The starting design is a 93-residue minibinder against a DUF7848 domain-containing protein from Streptomyces.

Target sequence: MRYVKHRITEHPDTDVTFEAKCLHCKWMATPSTEGAAVDVECMSHTGRSGHRGFRRICTSFAMVVREE

Starting binder sequence: ELIAKITQEVIPPDPEEGRPTEGKITVELPDEIATAILNSDGTWILEIPDDASEELRDLLYILGDIGIQQQELNPDMDPDEVLTGIPILYEDN

In silico complex, binder last:
């Protein structure tokens, strides 16, 4: 890794958000700050529909801070 | 100080259909955006725009380095778990 003048840290006022969208239909899980809750909804969807493929999405916010 | 929005998308592999893991990381700053794509062989290709700022380039290298470190610490972890199990949240100590 070449020299880096910046660093990254967690943004204190934001949450990490998890989402999942079925690959076989238009169903999607309820977005949640708890990834496990999204996974449970996906398993329930699989049980109802037989659809096993999901696009999993994680969104977060970070602060980029200049080092001196 | 800049605030970056980091979006990680993963489609887990499907061995029965021969589908490899598909992944994308999108990094968005106020005036720019960049995307890294997970190749079918499990490597990441960083597509840095020709006009990317130094801040964006540094951020992309930092995120790549974090991913490599997580893989080295957890060699049995699937690549898609690295993406979803590493929030791009770490603290400068």
């Amino acid at each position: 890794m070449r020299y880096v003048k910046h660093r990254i840290t967690e943004h204190p006022d934001t949450d990490v958000t998890f989402e999942a969208k079925c690959l076989h239909c238009k169903w999607m899980a309820t977005p949640s700050t708890e990834g496990a809750a999204v996974d449970v909804e996906c398993m329930s969807h699989t049980g109802r529909s037989g659809h096993r493929g999901f696009r999993r999405i994680c969104t977060s916010f970070a602060m980029v801070v200049r080092e001196e | 100080e800049l605030i970056a929005k980091i979006t990680q998308e993963v489609i887990p592999p499907d061995p029965e259909e021969g589908r490899p893991t598909e992944g994308k990381i999108t990094v968005e700053l106020p005036d720019e955006i960049a995307t890294a794509i997970l190749n079918s062989d499990g490597t990441w290709i960083l597509e840095i725009p020709d006009d990317a700022s130094e801040e964006l380039r540094d951020l992309l290298y930092i995120l790549g380095d974090i991913g490599i470190q997580q893989q080295e610490l957890n060699p049995d972890m699937d690549p898609d778990e690295v993406l979803t199990g590493i929030p791009i949240l770490y603290e400068d100590n």

The binder's first strand lies alongside a target strand, with binder residues 2, 4, 6, 8 and 10 making backbone hydrogen bonds to target Val64, Ala62, Ser60, Cys58 and Arg56, respectively. Two binder helices cover the neighbouring stretch from target His6 to Glu10. Every structure and binding effect here comes from computational prediction, and none is measured. Each variant carries mutations in the template, the best binder so far.

## Variant 1

The mutations are p.Glu9Ala and p.Leu59Met. Glu9 forms a salt bridge with target Arg55 and touches Ile57, while Leu59, in the first helix, rests against target Ile8 and Val64. In terms of binding, the pair presumably makes the binder far inferior to the template. No reliable complex emerges, and either the missing charge or the altered hydrophobic fit could be responsible.

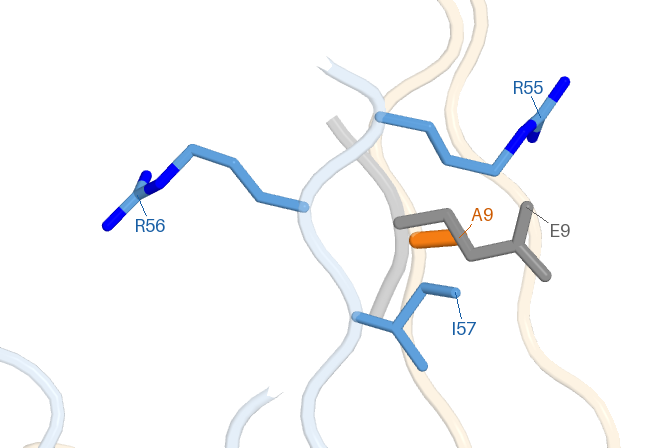
The site of p.Glu9Ala beside target Arg55, Arg56 and Ile57, with old side chains in gray, new ones in orange and target residues in blue. In every panel, a dashed line is a polar contact in that particular model; some don't hold up in repeat predictions, and the text doesn't count them.

## Variant 2

The mutation p.Glu91Arg reverses a charge in the second helix, close to target Glu10. Predicted binding improves, and this becomes the template. Arg91 has no stable target contact in this model, so the likely benefit is relief of repulsion between two acids. Binder Pro87 also gains contact with target Cys58.

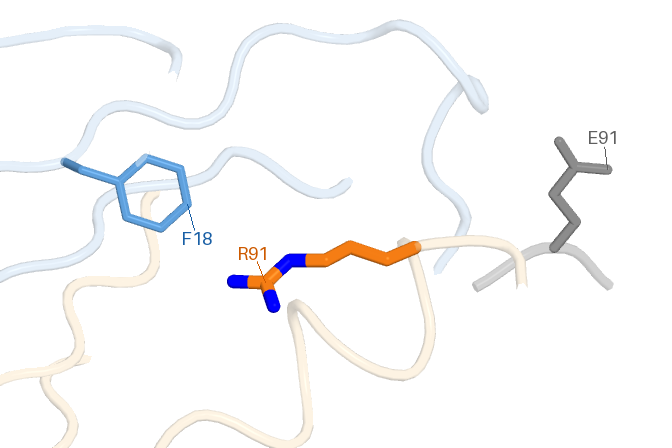
The site of p.Glu91Arg near target Phe18, with the old binder overlaid on the new pose.

## Variant 3

Here p.Gln8Met, p.Glu54Asp and p.Pro87Leu come together. In the template, Gln8 pairs with the backbone of target Cys58, Glu54 touches target His6, and Pro87 touches Cys58. If all three are applied, predicted binding goes up, and they are carried forward. Met8 keeps the backbone bond, Asp54 forms a salt bridge with target Lys5, and Leu87 reaches target Val16 as well as Cys58. Wider hydrophobic coverage and the charge pair may both help.

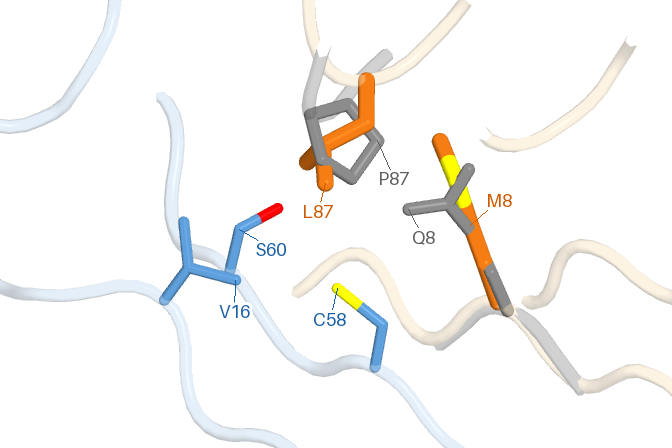
The mutations p.Pro87Leu and p.Gln8Met with target Val16, Cys58 and Ser60.

## Variant 4

This variant combines p.Met8Tyr, p.Ile62Trp and p.Asp80Glu. Met8 bonds to the target Cys58 backbone, Ile62 sits against target Val4, Arg7 and Ile8, and Asp80 pairs with target Arg56. The binder is predicted to be inferior to the template. Tyr8 and Glu80 preserve their predecessors' interactions, but Trp62 retains only target Ile8, suggesting that its large ring fits poorly.

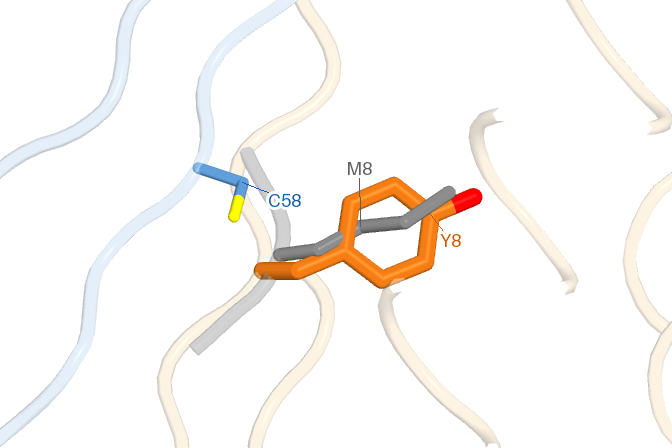
The mutation p.Met8Tyr beside target Cys58.

## Variant 5

The mutations are p.Glu1Ile, p.Val10Glu, p.Leu29Met and p.Tyr90Phe. Glu1 touches target Met63, Val10 pairs with the target Arg56 backbone, and Leu29 grazes target Val64. Tyr90 lies against target Ile8 and Ala62 and hydrogen-bonds to Ser60. Modelled binding deteriorates sharply, leaving no dependable pose. Losing the tyrosine hydroxyl is one possible cause among four changes.

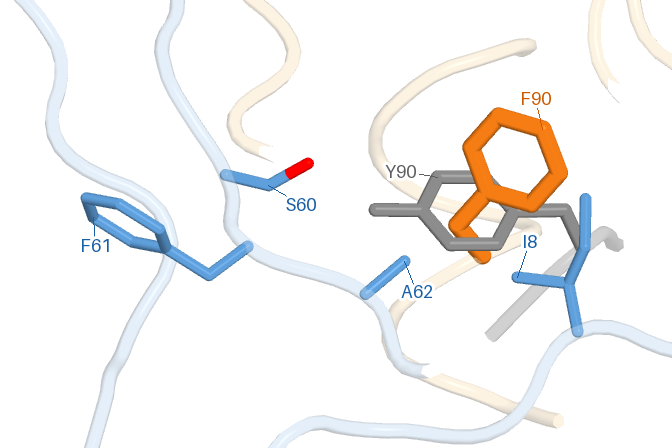
The site of p.Tyr90Phe with target Ile8, Ser60, Phe61 and Ala62.

## Variant 6

Next come p.Thr7Glu, p.Glu55Lys and p.Tyr90Leu. Thr7 brushes target residues 57 to 59, Glu55 rests on target His6 and Val64, and Tyr90 spans target Ile8, Ser60 and Ala62. With these applied, expected binding falls far below the template's. Glu7 touches target Ile57 and Lys55 keeps both contacts, but Leu90 has no lasting partner. Leucine probably lacks the reach to replace tyrosine, though the other mutations may contribute.

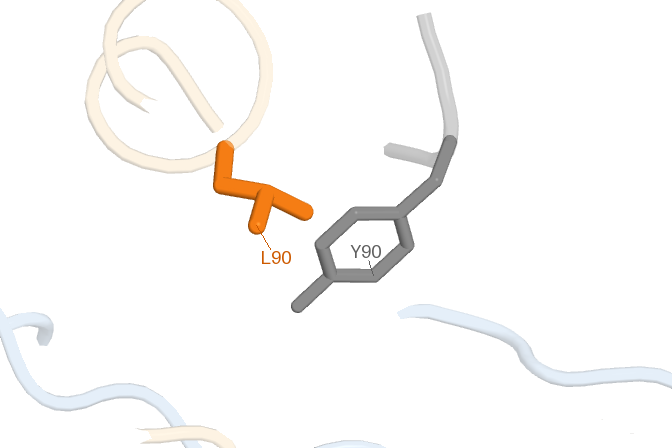
The site of p.Tyr90Leu, with the old binder overlaid on the new pose and no target residue near enough to draw.

## Variant 7

This set comprises p.Glu55Arg, p.Asp80Asn, p.Tyr90Phe and p.Arg91Tyr. Glu55 and Tyr90 sit as just described, and Asp80 pairs with target Arg56. In the current template, Arg91 forms a salt bridge with target Glu10 and touches Val16. The set presumably makes the binder far inferior. Arg55 keeps its contacts, Asn80 disengages, Phe90 holds only target Ile8, and Tyr91 takes over the bond to target Ser60. That probably cannot offset losing the salt bridges at positions 80 and 91.

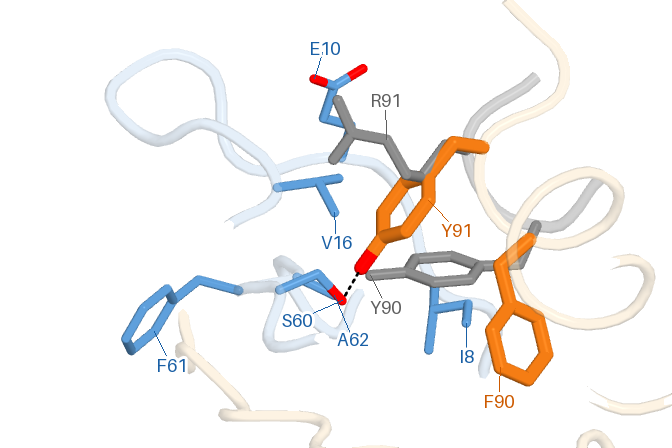
The mutations p.Arg91Tyr and p.Tyr90Phe with target Ile8, Glu10, Val16 and residues 60 to 62.

## Variant 8

Alone, p.Glu55Asp shortens the side chain resting on target His6 and Val64. Computed binding deteriorates greatly. Asp55 hydrogen-bonds to His6 but loses Val64, while binder Asp54 and Asp58 lose interactions with target Lys5. The charge is unchanged, so glutamate's extra length probably helps seat the first helix.

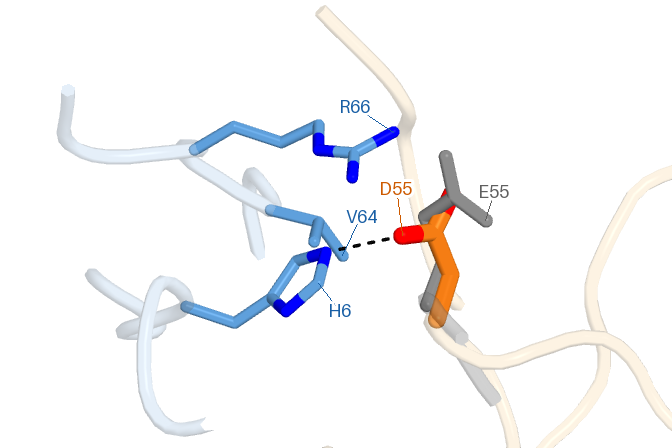
The mutation p.Glu55Asp with target His6, Val64 and Arg66.

## Variant 9

The mutations are p.Leu2Glu, p.Met8Glu, p.Val10Pro and p.Arg91Glu. The first three positions pair with the backbone of target Val64, Cys58 and Arg56, and Arg91 pairs with target Glu10. If these are applied, predicted binding drops steeply. The model finds no trustworthy arrangement. Proline lacks the amide hydrogen used in strand pairing, and Glu91 puts an acid back near Glu10, so several causes are plausible.

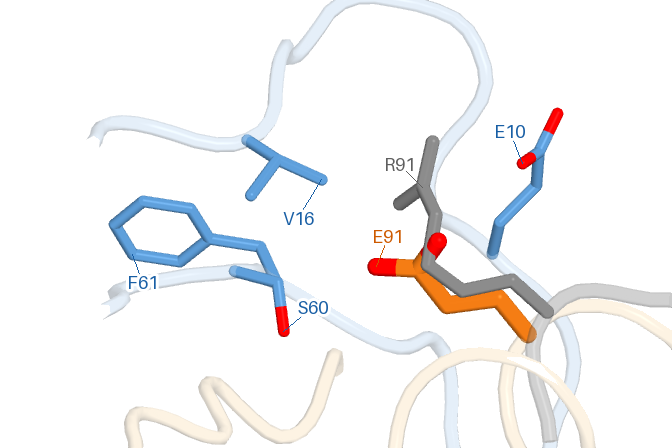
The mutation p.Arg91Glu with target Glu10, Val16, Ser60 and Phe61, the variant overlaid on the earlier pose.

## Variant 10

The single mutation p.Tyr61His replaces a first-helix ring that leans on target Arg2. In predicted binding, the result is inferior to the template. His61 makes no persistent contact, and binder Asp54 and Asp58 lose their links to target Lys5. The larger ring may help steady the target's N-terminal segment.

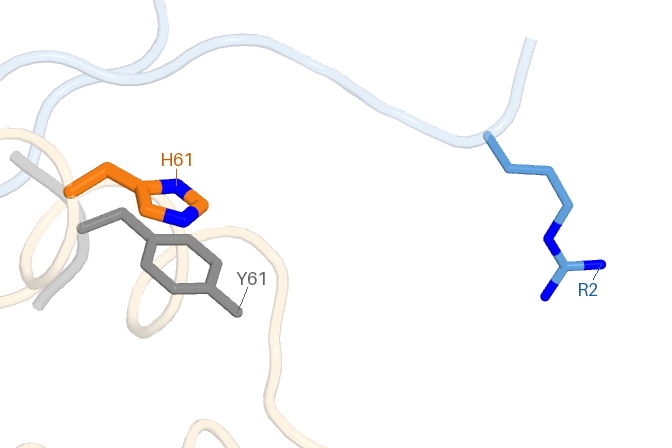
The mutation p.Tyr61His beside target Arg2.

## Variant 11

Here the mutations are p.Ile3Thr, p.Thr7Gly, p.Glu9Gln and p.Asn93Leu. Ile3 contacts target His11 and Phe61, and Glu9 pairs with target Arg55. Thr7 skims the target strand, and Asn93 skims target Thr9. Predicted binding deteriorates severely, with no credible complex. The first strand loses hydrophobic surface and a charge while gaining a flexible glycine, any of which could weaken pairing.

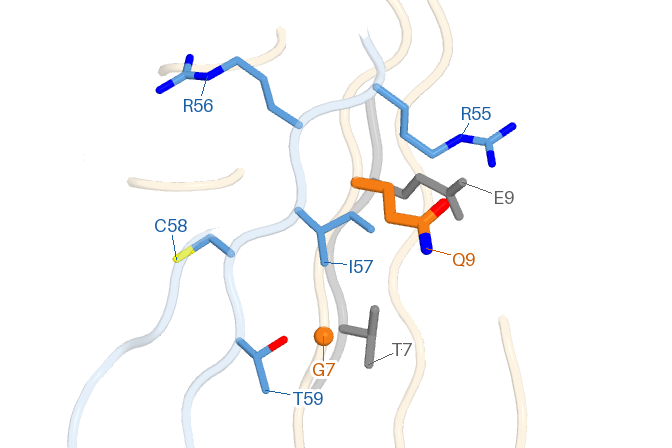
The sites of p.Glu9Gln and p.Thr7Gly along target residues Arg55 to Thr59.

## Variant 12

The mutation p.Ile6Asn changes the middle of the first strand, whose backbone bonds to target Ser60. If it is applied, modelled binding goes down dramatically. No convincing pose remains. Asparagine could in principle make the same backbone bond, so isoleucine's hydrophobic, strand-favoring side chain probably supports the geometry needed for pairing.

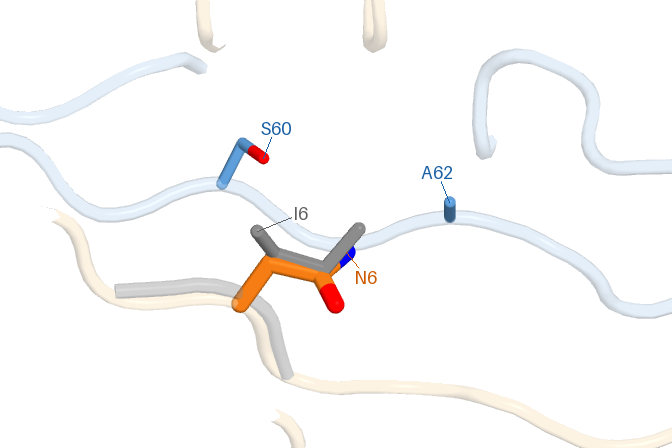
The site of p.Ile6Asn near target Ser60 and Ala62.

## Variant 13

This variant carries p.Ala4Arg, p.Arg57Trp and p.Asp58Tyr. Ala4 pairs with the target Ala62 backbone, and Arg57 lightly touches target Arg2. Asp58 forms a salt bridge with Arg2 and hydrogen bonds to target Lys5 and His6. The three presumably make the binder far inferior to the template. The complex cannot be placed with confidence, perhaps because of added bulk or the loss of Asp58's polar network.

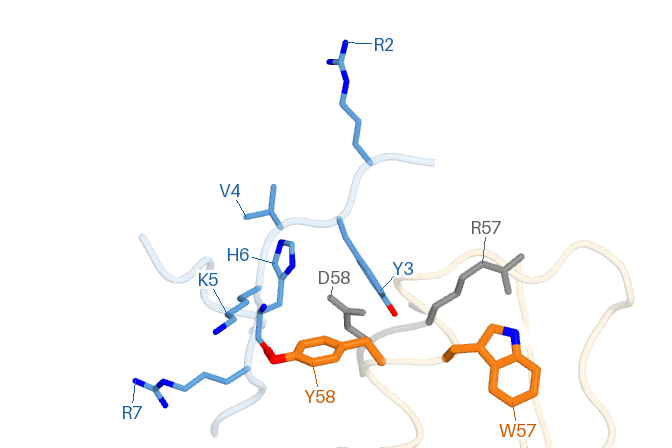
The sites of p.Asp58Tyr and p.Arg57Trp beside target residues Arg2 to Arg7.

## Variant 14

Now p.Glu1Phe accompanies p.Glu55Asp. Glu1 touches target Met63, and Glu55 touches target His6 and Val64. Expected binding deteriorates versus the template. Phe1 keeps the Met63 contact, and Asp55 bonds to His6 and pairs with target Arg66 but again misses Val64. The setback is smaller than with p.Glu55Asp alone, hinting at partial compensation.

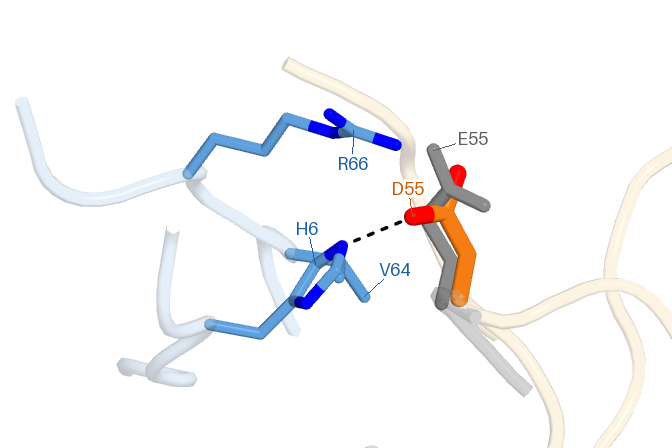
The mutation p.Glu55Asp among target His6, Val64 and Arg66.

## Variant 15

The mutations are p.Leu2Met, p.Ile6Val, p.Glu9Asp and p.Asp58Phe. Leu2 and Ile6 pair with target Val64 and Ser60, Glu9 with target Arg55, and Asp58 with the target's N-terminal segment. Once these are applied, computed binding falls a long way. The strand's backbone bonds and salt bridge survive, although Met2 loses side-chain contact with Val64. Phe58 lies against target His6, Arg7 and Ile8 without aspartate's polar bonds, a plausible source of the decline.

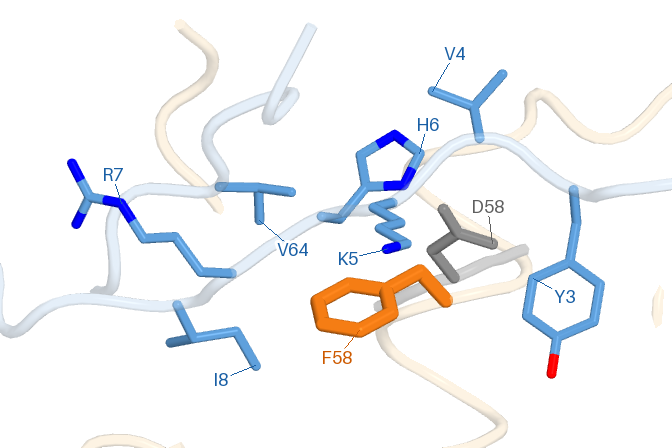
The mutation p.Asp58Phe with target residues Tyr3 to Ile8 and Val64.

## Variant 16

The mutation p.Asp54Asn neutralizes the residue paired with target Lys5. It presumably leaves the binder inferior to the template. The salt bridge disappears, and Asn54 only grazes target His6. Because the side chains are similar in size, charge is the likely difference.

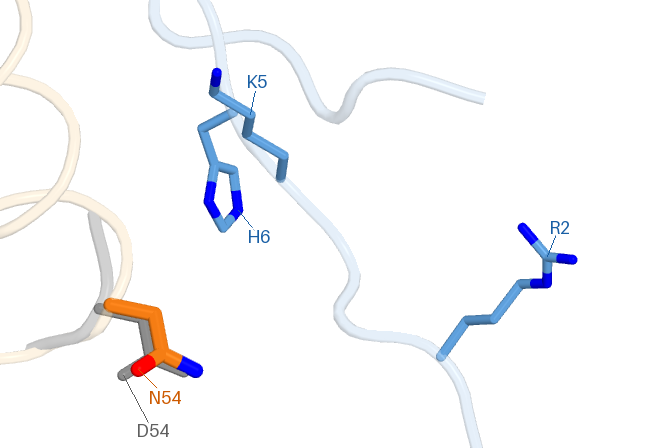
The mutation p.Asp54Asn with target Arg2, Lys5 and His6.

## Variant 17

This variant pairs p.Val10Ser with p.Asp78Thr. Val10 bonds to the target Arg56 backbone, while Asp78, in a loop, has no regular target partner. Predicted binding improves, and both mutations enter the template. Ser10 keeps the backbone bond, Thr78 remains unengaged, and binder Leu87 gains target Phe18. The contacts do not clearly explain the gain.

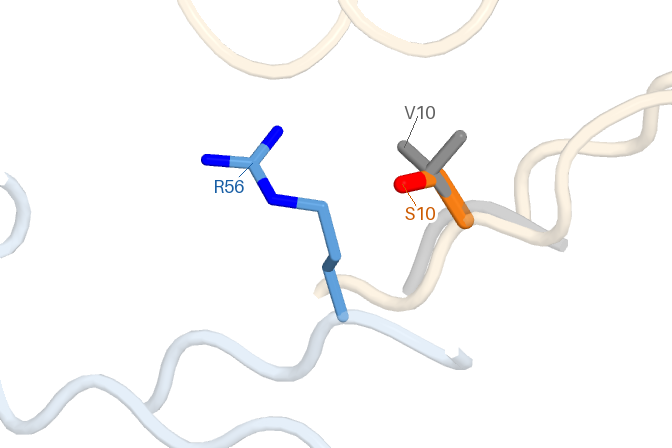
The mutation p.Val10Ser beside target Arg56.

## Variant 18

The mutations are p.Ile11Glu, p.Pro13Ala, p.Leu59Val and p.Asn93Gln. Ile11 lies against target Arg55, Pro13 has no steady partner, Leu59 touches target Ile8 and Val64, and Asn93 skims target Ile8 and Thr9. If all four are applied, predicted binding goes up, giving a new template. Glu11 adds a salt bridge to Arg55, Val59 keeps both contacts, and Ala13 and Gln93 remain peripheral. The new charge pair may contribute, though binder Asp54 loses its pairing with target Lys5.

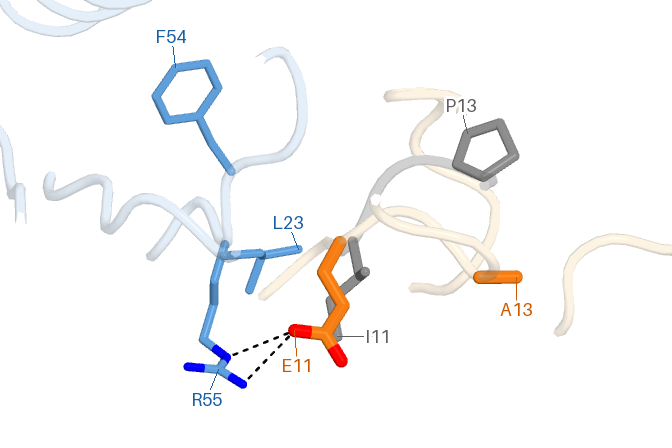
The mutations p.Ile11Glu and p.Pro13Ala with target Leu23, Phe54 and Arg55.

## Variant 19

Here p.Glu11Ala joins p.Pro15Ile. Glu11 pairs with target Arg55, while Pro15 touches target Leu23 and makes a backbone hydrogen bond to His24. In modelled binding, the variant is on par with the template, which stays in place. Ala11 still touches Arg55, and Ile15 rests against Leu23 and His24. Binder Glu9 regains its salt bridge to Arg55, possibly covering for Glu11.

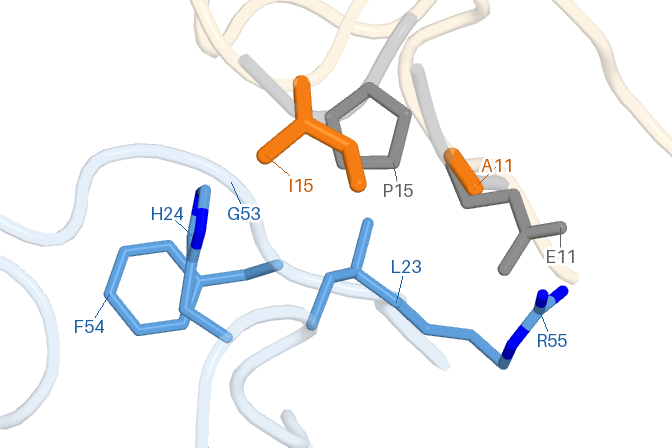
The mutations p.Pro15Ile and p.Glu11Ala with target Leu23, His24 and residues Gly53 to Arg55.

## The best design

The best design is variant 18, which accumulates the mutations of variants 2, 3, 17 and 18. It has a confidently modelled interface and is predicted to bind far better than the starting design.

Final binder sequence: ELIAKITMESEPADPEEGRPTEGKITVELPDEIATAILNSDGTWILEIPDDASDELRDVLYILGDIGIQQQELNPDMTPDEVLTGILILYRDQ

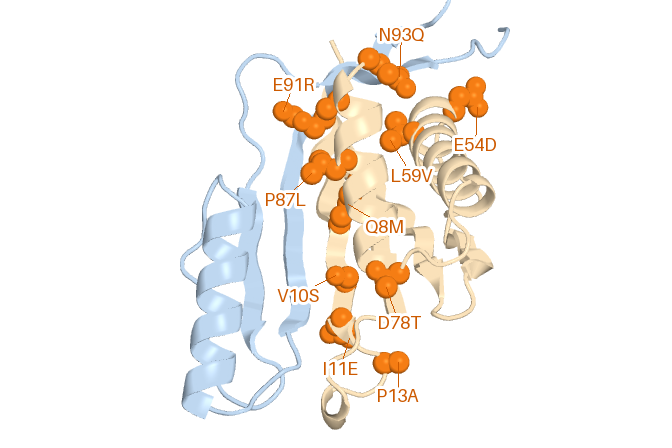
The whole final complex, with the target in pale blue, the binder in pale orange and side chains that differ from the start as orange spheres.

## What this target wants

The predictions favor a binder strand paired along target Arg56 to Val64, with hydrophobic Leu2, Ile3 and especially Ile6, and an acid at position 9 or 11 facing target Arg55.

In the first helix, they favor glutamate at 55 against target His6 and Val64, aspartate at 58 bonding to His6, and aliphatic residues at 59 and 62 covering target Ile8. Single mutations also support Tyr61 and an acid at 54, although neither has a steady contact in the final model.

In the second helix, they favor Asp80 opposite target Arg56, Leu87 over target Val16, Phe18 and Cys58, Tyr90 bonding to target Ser60, and Arg91 opposite target Glu10. Of these, only Arg91 is tested alone.

The predictions most clearly disfavor an acid at binder position 91, asparagine at 6 or 54, aspartate at 55 and histidine at 61. Proline or glycine within the pairing strand, aromatics at 58 or 62, and replacements of Tyr90 also look unfavorable, though that evidence comes only from combined mutations.